# Reshaping a minibinder against a UV protection and mutation protein

Our target was the UV protection and mutation protein of Alishewanella sp. WH16-1: MLLCRLVEVYRMAVFKTQDYIEQTLDLNELCIRHPAATFLVRVGGDSMKDKGILDGDVLVVDRSETAVHGSVIVASLNREFTVKELCLKPIKQLLPHNKAYKPILLTERDEFEVFGVVVSVVRRMTR

We began with this 64-residue minibinder: QKIENSVSLDKDNGTASLRQRNENGPYGDYYQELIFPIDNVEDYLGKPAEEIWDLLLEKFKSLQ

The predicted pose of the binder on its target:
């Protein structure tokens, strides 16, 4: 006797059926170590292209990870969202990974808030 | 330089999106779209977009 039971998501708008839960490869388990602290960021532009972050990519960002020197972060700088490498030495700055753009020096006058550390990049190849 | 904030709510998936597009700045044209789960999508409907943005950004910052 095969047991097959619908573990209802309660979104059964069209029909009700018995369902089962299988263990499958779960992209969230591969990319996410701290689910409650993780969010997604879709990005556009090219300031981080030499770090492999391209226009249209989805970043997996973990706010429980401590941002350290060399971390790629998602942040707000003076109410502007940004994705850059955090550089703490010799001076505090945000580094792009594209030679067309200059570092951003961080001063005490800046309103700077780190949203989280980029831990993975996900790219759809068929769009 | 121009900055455009957009907010969207996906009732079916229970998610919010905060999108900021930057134009004509030192880093060219770019955007970030923060995507995160929210409860009670219906509670935000009918409010001005700027108010929804502020509420959702505050909610986003409170996630652990």
């Amino acid at each position: 006797m095969l047991l097959c039971r619908l573990v209802e998501v309660y979104r059964m708008a069209v029909f009700k059926t018995q369902d089962y839960i299988e263990q499958t490869l779960d992209l969230n388990e591969l990319c996410i170590r701290h689910p409650a602290a993780t969010f997604l960021v879709r990005v556009g532009g090219d300031s981080m292209k030499d770090k492999g972050i391209l226009d249209g990519d989805v970043l997996v960002v973990d706010r429980s990870e401590t941002a350290v020197h060399g971390s790629v972060i998602v942040a707000s700088l003076n109410r502007e969202f940004t994705v850059k490498e955090l550089c703490l030495k010799p001076i505090k700055q945000l580094l792009p990974h594209n030679k067309a753009y200059k570092p951003i020096l961080l001063t005490e006058r800046d309103e700077f808030e780190v949203f989280g550390v980029v831990v993975s990049v996900v790219r759809r190849m068929t769009r | 330089q121009k900055i455009e904030n957009s907010v969207s709510l996906d009732k079916d998936n229970g998610t919010a999106s905060l999108r900021q597009r930057n134009e004509n700045g030192p880093y060219g044209d770019y955007y970030q779209e923060l995507i995160f789960p929210i409860d009670n999508v219906e509670d935000y409907l009918g409010k001005p977009a700027e108010e929804i943005w502020d509420l959702l950004l505050e909610k986003f910052k409170s996630l652990q």

The site centred on the target's strand from Phe39 to Gly44, with Glu80 to Lys84, Glu113 and Phe115 nearby. The binder laid its third strand along that edge and brought a helix alongside. Nothing was tested at the bench, so every structure and outcome here is a model's prediction. Substituted residues are always the binder's, and the partners they contact are the target's.

## 1. Tyr31 to Val, Leu34 to Val, Ile35 to Leu, Lys61 to Gln

These substitutions greatly weakened predicted binding relative to the starting design. On the third strand, Tyr31 had rested against the target's Arg42 to Gly44, Leu34 against Val41, Phe81 and Phe115, and Ile35 had paired backbones with Leu40. Helix residue Lys61 had formed a salt bridge with Glu113. The variant had no reliable pose, and no single substitution could be blamed.

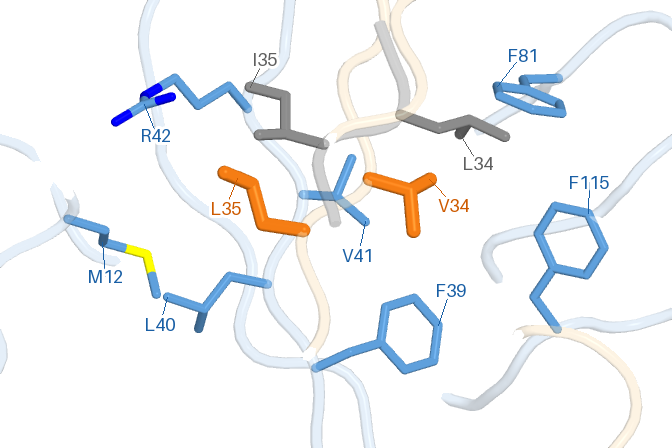
Leu34 to Val and Ile35 to Leu near the target's Leu40, Val41 and Phe81, with old side chains gray, new ones orange and target residues blue. In every panel, a dashed line is a polar contact in that particular model; the text goes by what most predictions agree on, which may be fewer bonds.

## 2. Asp29 to Phe, Leu34 to Val, Phe60 to Asn, Lys61 to Glu

Here the direction of predicted binding was steeply downward. Loop residue Asp29 had only grazed the target's Gly45, but Phe60 had covered Phe39, Arg63 and Phe115. Shrinking Leu34 and Phe60 removed hydrophobic bulk, while Glu61 risked repelling Glu113. Any of these might explain why no convincing complex emerged.

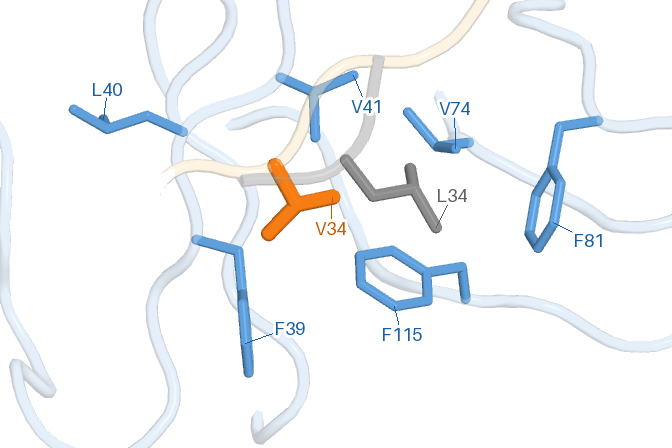
Leu34 to Val beside the target's Val41, Phe81 and Phe115.

## 3. Leu34 to His

Consider this substitution alone: predicted affinity was sharply lowered. Leucine had nestled among the target's Val41, Phe81 and Phe115, whereas histidine left the binder without a dependable placement. Its polar ring probably suited that oily patch poorly.

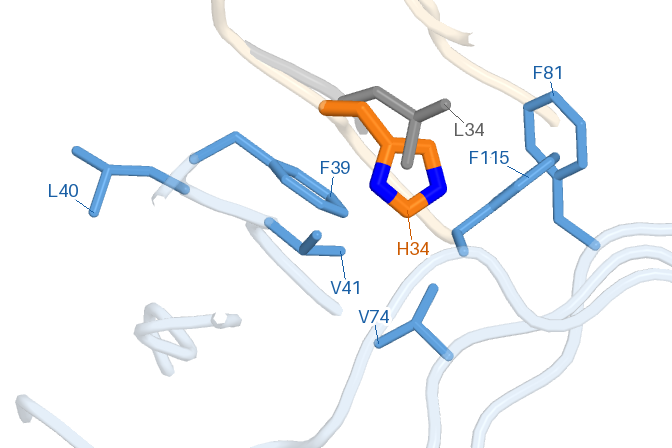
Leu34 to His, overlaid on the earlier pose, with the target's Val41, Phe81 and Phe115.

## 4. Gln20 to Arg

This substitution, on the second strand, severely weakened modelled binding. Glutamine had hydrogen-bonded to the backbone of the target's Arg79 and Phe81 and leaned on Glu80 and Phe81. Arginine gave no trustworthy pose, despite the nearby acid. Its longer side chain, able only to donate hydrogen bonds, probably could not reproduce the amide's fit.

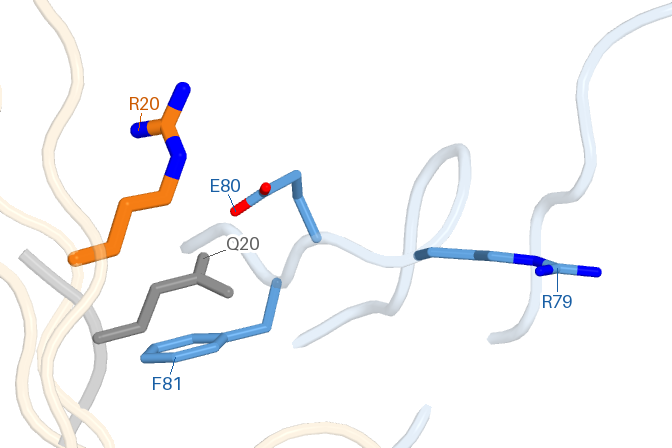
Gln20 to Arg beside the target's Arg79, Glu80 and Phe81.

## 5. Leu34 to Ala

With alanine here, predicted binding went far down. The model again could not place the binder with confidence. A methyl group presumably fell short of the target's Val41, Phe81 and Phe115, suggesting that this position needed bulk as well as nonpolar character.

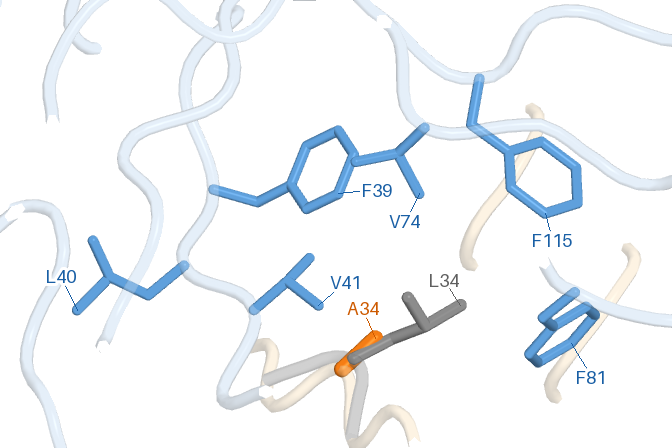
Leu34 to Ala facing the target's Val41, Phe81 and Phe115.

## 6. Pro26 to Ile, Glu33 to Leu, Leu34 to Ala, Leu63 to Ala

Taken together, these left computed affinity much lower. Pro26 and Leu63, both in loops, had merely brushed the target's Tyr101 and Arg63, respectively, and Glu33 had paired backbones with Arg42. No stable arrangement was found. Ala34 had done the same alone, so we learned little about the others, and the starting design remained the best so far.

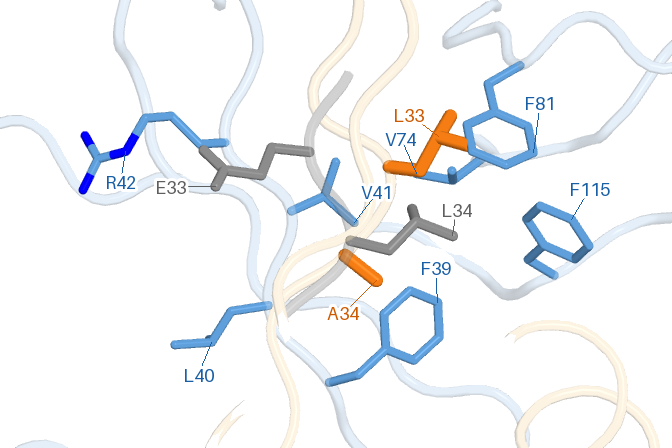
Leu34 to Ala and Glu33 to Leu, overlaid on the earlier pose, near the target's Val41, Arg42 and Phe81.

## 7. Tyr31 to Trp, Glu33 to Asp, Leu34 to Ile, Lys61 to Ala

This combination weakened predicted binding. Trp31 kept tyrosine's packing but lost its hydrogen bond to the target's Val43 backbone. Asp33 still paired with Arg42, and Ile34 retained leucine's partners while adding Phe39. Ala61 gave up the Glu113 salt bridge, and the binder's Gln64 let go of Ala37. The lost polar contacts may have outweighed the gains, and we kept none of these substitutions.

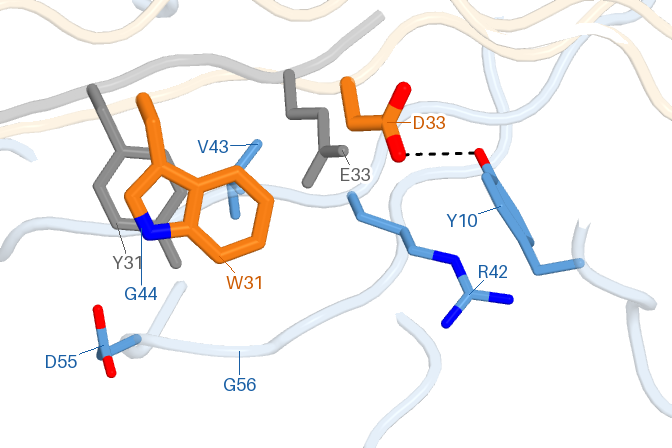
Tyr31 to Trp and Glu33 to Asp along the target's Arg42, Val43 and Gly44.

## 8. Tyr30 to Pro

For this loop substitution, the direction of predicted binding was strongly upward. Tyrosine had made only glancing contact, whereas proline settled against the target's Gly44 and Gly45. The pose shifted: the binder's Tyr27 traded its Lys84 and Tyr101 packing and its Lys102 hydrogen bond for Leu77 and Glu80, and Gln1 gained a hydrogen bond to Glu80.

Proline restricts the backbone, and may have shaped the loop to fit the flat surface that glycines offer. This became the best design so far.

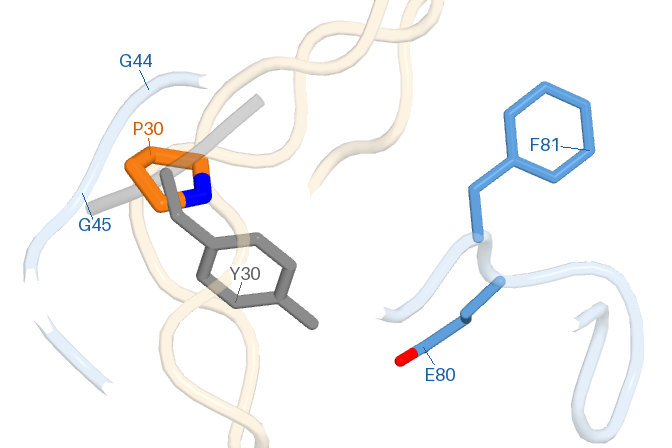
Tyr30 to Pro near the target's Gly44, Gly45, Glu80 and Phe81.

## 9. Asn13 to Ile

Relative to the Pro30 design, predicted affinity was neither appreciably raised nor lowered. The pose moved, but neither side chain at this loop position held a lasting contact with the target. Isoleucine apparently had nothing to bury itself against, and Asn13 stayed.

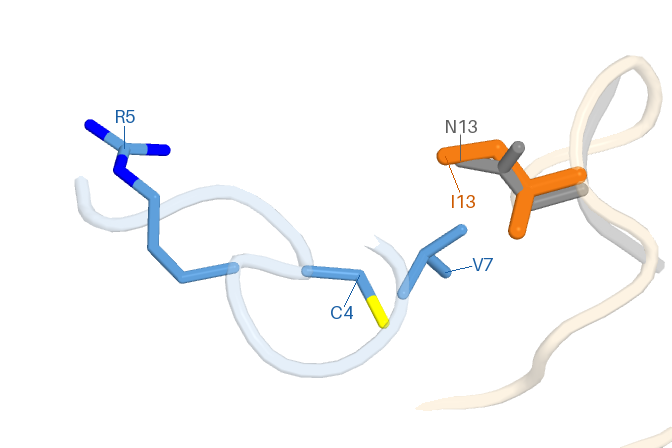
Asn13 to Ile, shown with the target's Cys4, Arg5 and Val7.

## 10. Gln32 to Ile

This third-strand substitution strengthened predicted binding. Both residues lay against the target's Phe81 and Thr82, and isoleucine actually gave up a hydrogen bond to the Phe81 backbone. The contacts alone did not explain the gain, though a branched, nonpolar residue suits both a strand and an aromatic neighbour. Ile32 joined Pro30 in the best design so far.

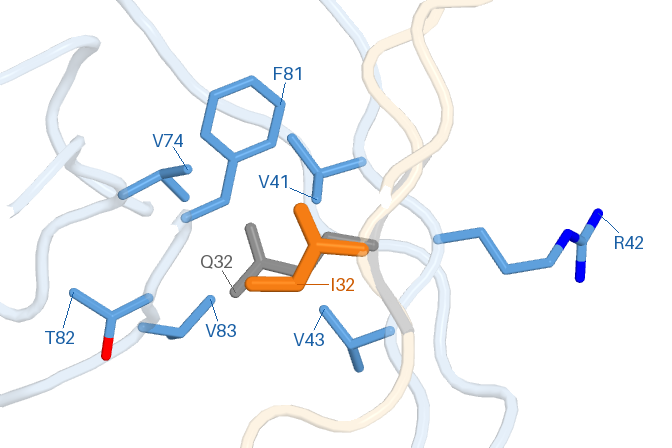
Gln32 to Ile beside the target's Phe81 and Thr82.

## 11. Pro30 to Gln, Leu34 to Glu, Ile35 to Val, Phe60 to Tyr

With these, expected binding fell steeply. No credible pose remained to compare. The variant removed proline from the target's glycines, trimmed Ile35 beside Leu40, added a hydroxyl near Phe39 and Phe115, and put a charge into the hydrophobic patch at Val41. That charge was a likely culprit, but was not tried alone.

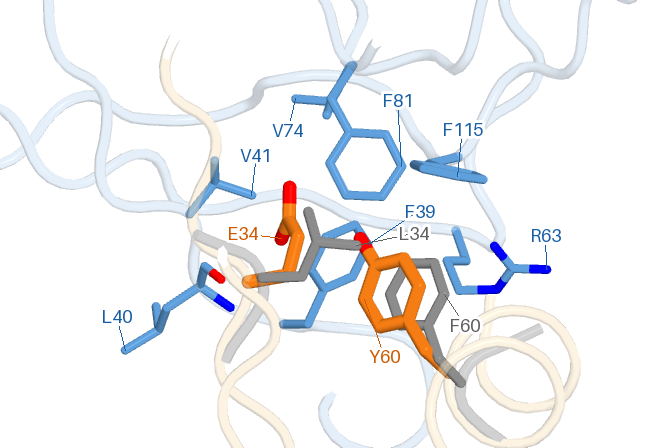
Leu34 to Glu and Phe60 to Tyr, overlaid on the earlier pose, with the target's Phe39, Val41, Phe81 and Phe115.

## 12. Asp12 to Glu

Consider this slightly longer acid: modelled affinity stayed about level. Aspartate had no persistent partner from its loop, and glutamate only just reached the target's Arg11. So faint an encounter probably offered little, and Asp12 stayed.

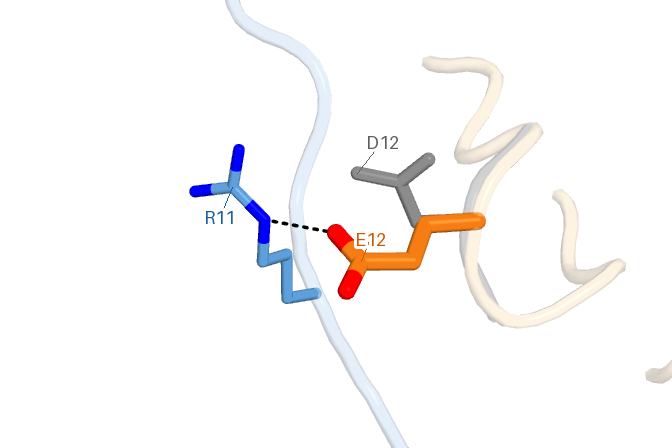
Asp12 to Glu near the target's Arg11, with the old binder overlaid on the new pose.

## 13. Gly25 to Ser

This loop substitution left predicted binding essentially unchanged. Unlike glycine, serine hydrogen-bonded to the target's Glu80. However, the binder's Gln1 lost its bond to that same residue, and Asp29 lost one to the Val83 backbone. Gain and losses may have cancelled, and Gly25 remained.

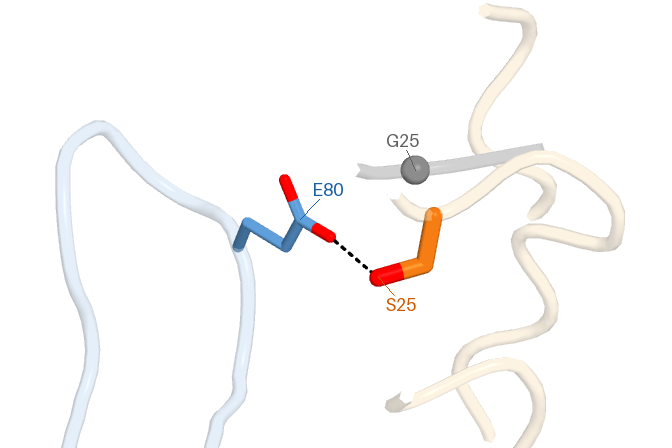
Gly25 to Ser beside the target's Glu80.

## 14. Phe36 to Tyr

Here predicted binding moved in no clear direction. Either ring, on the third strand, only skimmed the target's Phe39, and the added hydroxyl found no partner on the target. We kept Phe36.

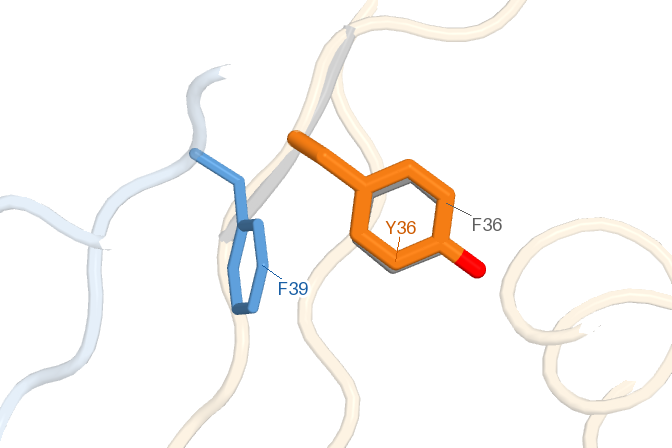
Phe36 to Tyr near the target's Phe39.

## 15. Asp29 to Ser

Against the best design so far, this substitution lowered predicted affinity. Aspartate by now engaged the target's Thr82, the Val83 backbone and, through a salt bridge, Lys84. Serine held only Thr82. New packing by the binder's Tyr27 and Ile32 apparently could not replace the carboxylate's reach and charge, so Asp29 stayed.

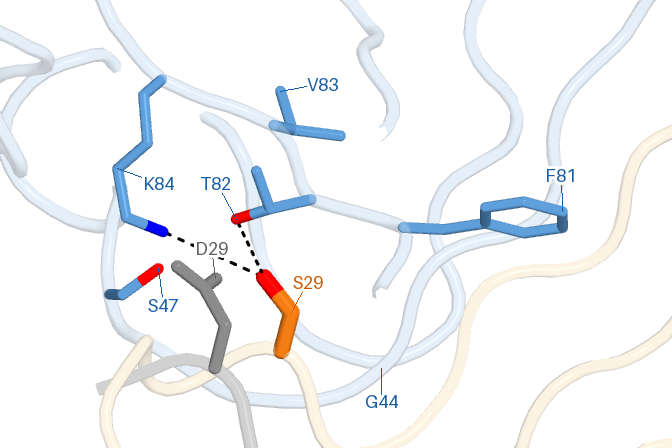
Asp29 to Ser by the target's Thr82, Val83 and Lys84.

## 16. Pro26 to Ser, Asp29 to Tyr, Glu33 to Gln, Ile35 to Val

These substitutions greatly weakened computed binding. Tyr29 made new contacts with the target's Val43, Gly45 and Ser47, but abandoned Thr82 and Lys84, while the binder's Gly28 lost its bond to Ser47. Gln33 and Val35 preserved the strand pairing, though valine no longer packed against Leu40, and Ser26 stayed peripheral. Losing the salt bridge plausibly contributed, as with Ser29, and the variant was set aside.

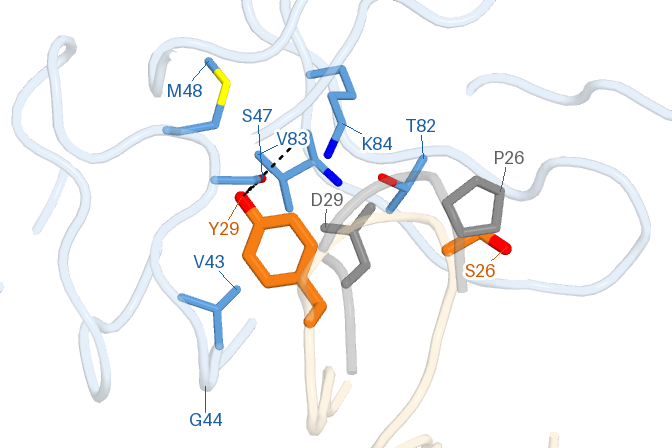
Asp29 to Tyr and Pro26 to Ser, with the target's Val43, Ser47, Thr82 and Lys84.

## 17. Leu34 to Ile, Lys59 to His, Phe60 to Leu, Lys61 to Arg

For this set, the direction of predicted binding was upward. Ile34 added the target's Phe39 to leucine's partners. On the helix, Leu60 kept Phe39 and Phe115 and exchanged packing on Arg63 for a backbone hydrogen bond, Arg61 preserved the Glu113 salt bridge, and position 59 still had no regular partner. As the pose shifted, the binder's Leu57 reached Phe115.

Ile34 had also appeared in the weaker variant 7, and no substitution here could take individual credit. All were carried forward.

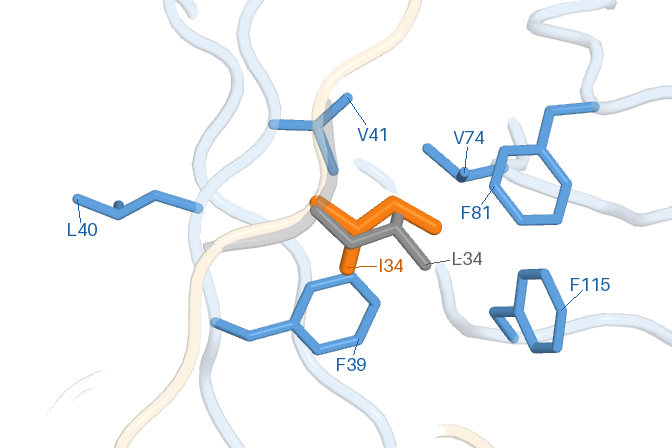
Leu34 to Ile among the target's Phe39, Val41, Phe81 and Phe115.

## What this target wants from a binder

The overall best design carried Pro30, Ile32, Ile34, His59, Leu60 and Arg61, and was predicted to bind far better than the start, with a confidently modelled interface.

Its sequence was: QKIENSVSLDKDNGTASLRQRNENGPYGDPYIEIIFPIDNVEDYLGKPAEEIWDLLLEHLRSLQ

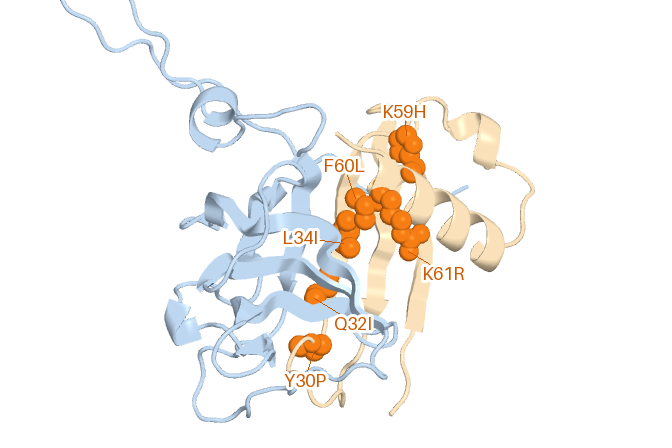
The whole final complex, with the target pale blue, the binder pale orange and side chains that differ from the start as orange spheres.

The predictions favored a binder strand whose positions 31, 33 and 35 paired backbones with the target's Gly44, Arg42 and Leu40. Between them, they favored isoleucine at 32 against Phe81, and leucine or isoleucine at 34 against Val41, Phe81 and Phe115. The binder's Trp53, Leu57 and Leu60 extended that hydrophobic cover.

Around this core, the model preferred proline at 30 against the target's glycines, aspartate at 29 facing Lys84, and glutamine at 20 for the Arg79 and Phe81 backbone. A positive residue at 61, facing Glu113, accompanied every improvement, though it was never varied alone.

The predictions argued against a small or polar residue at 34, arginine at 20, and removing the charge at 29. The substitutions tried at 12, 13, 25 and 36 made little difference, a reminder that an added contact or a greasier side chain did not by itself improve predicted binding.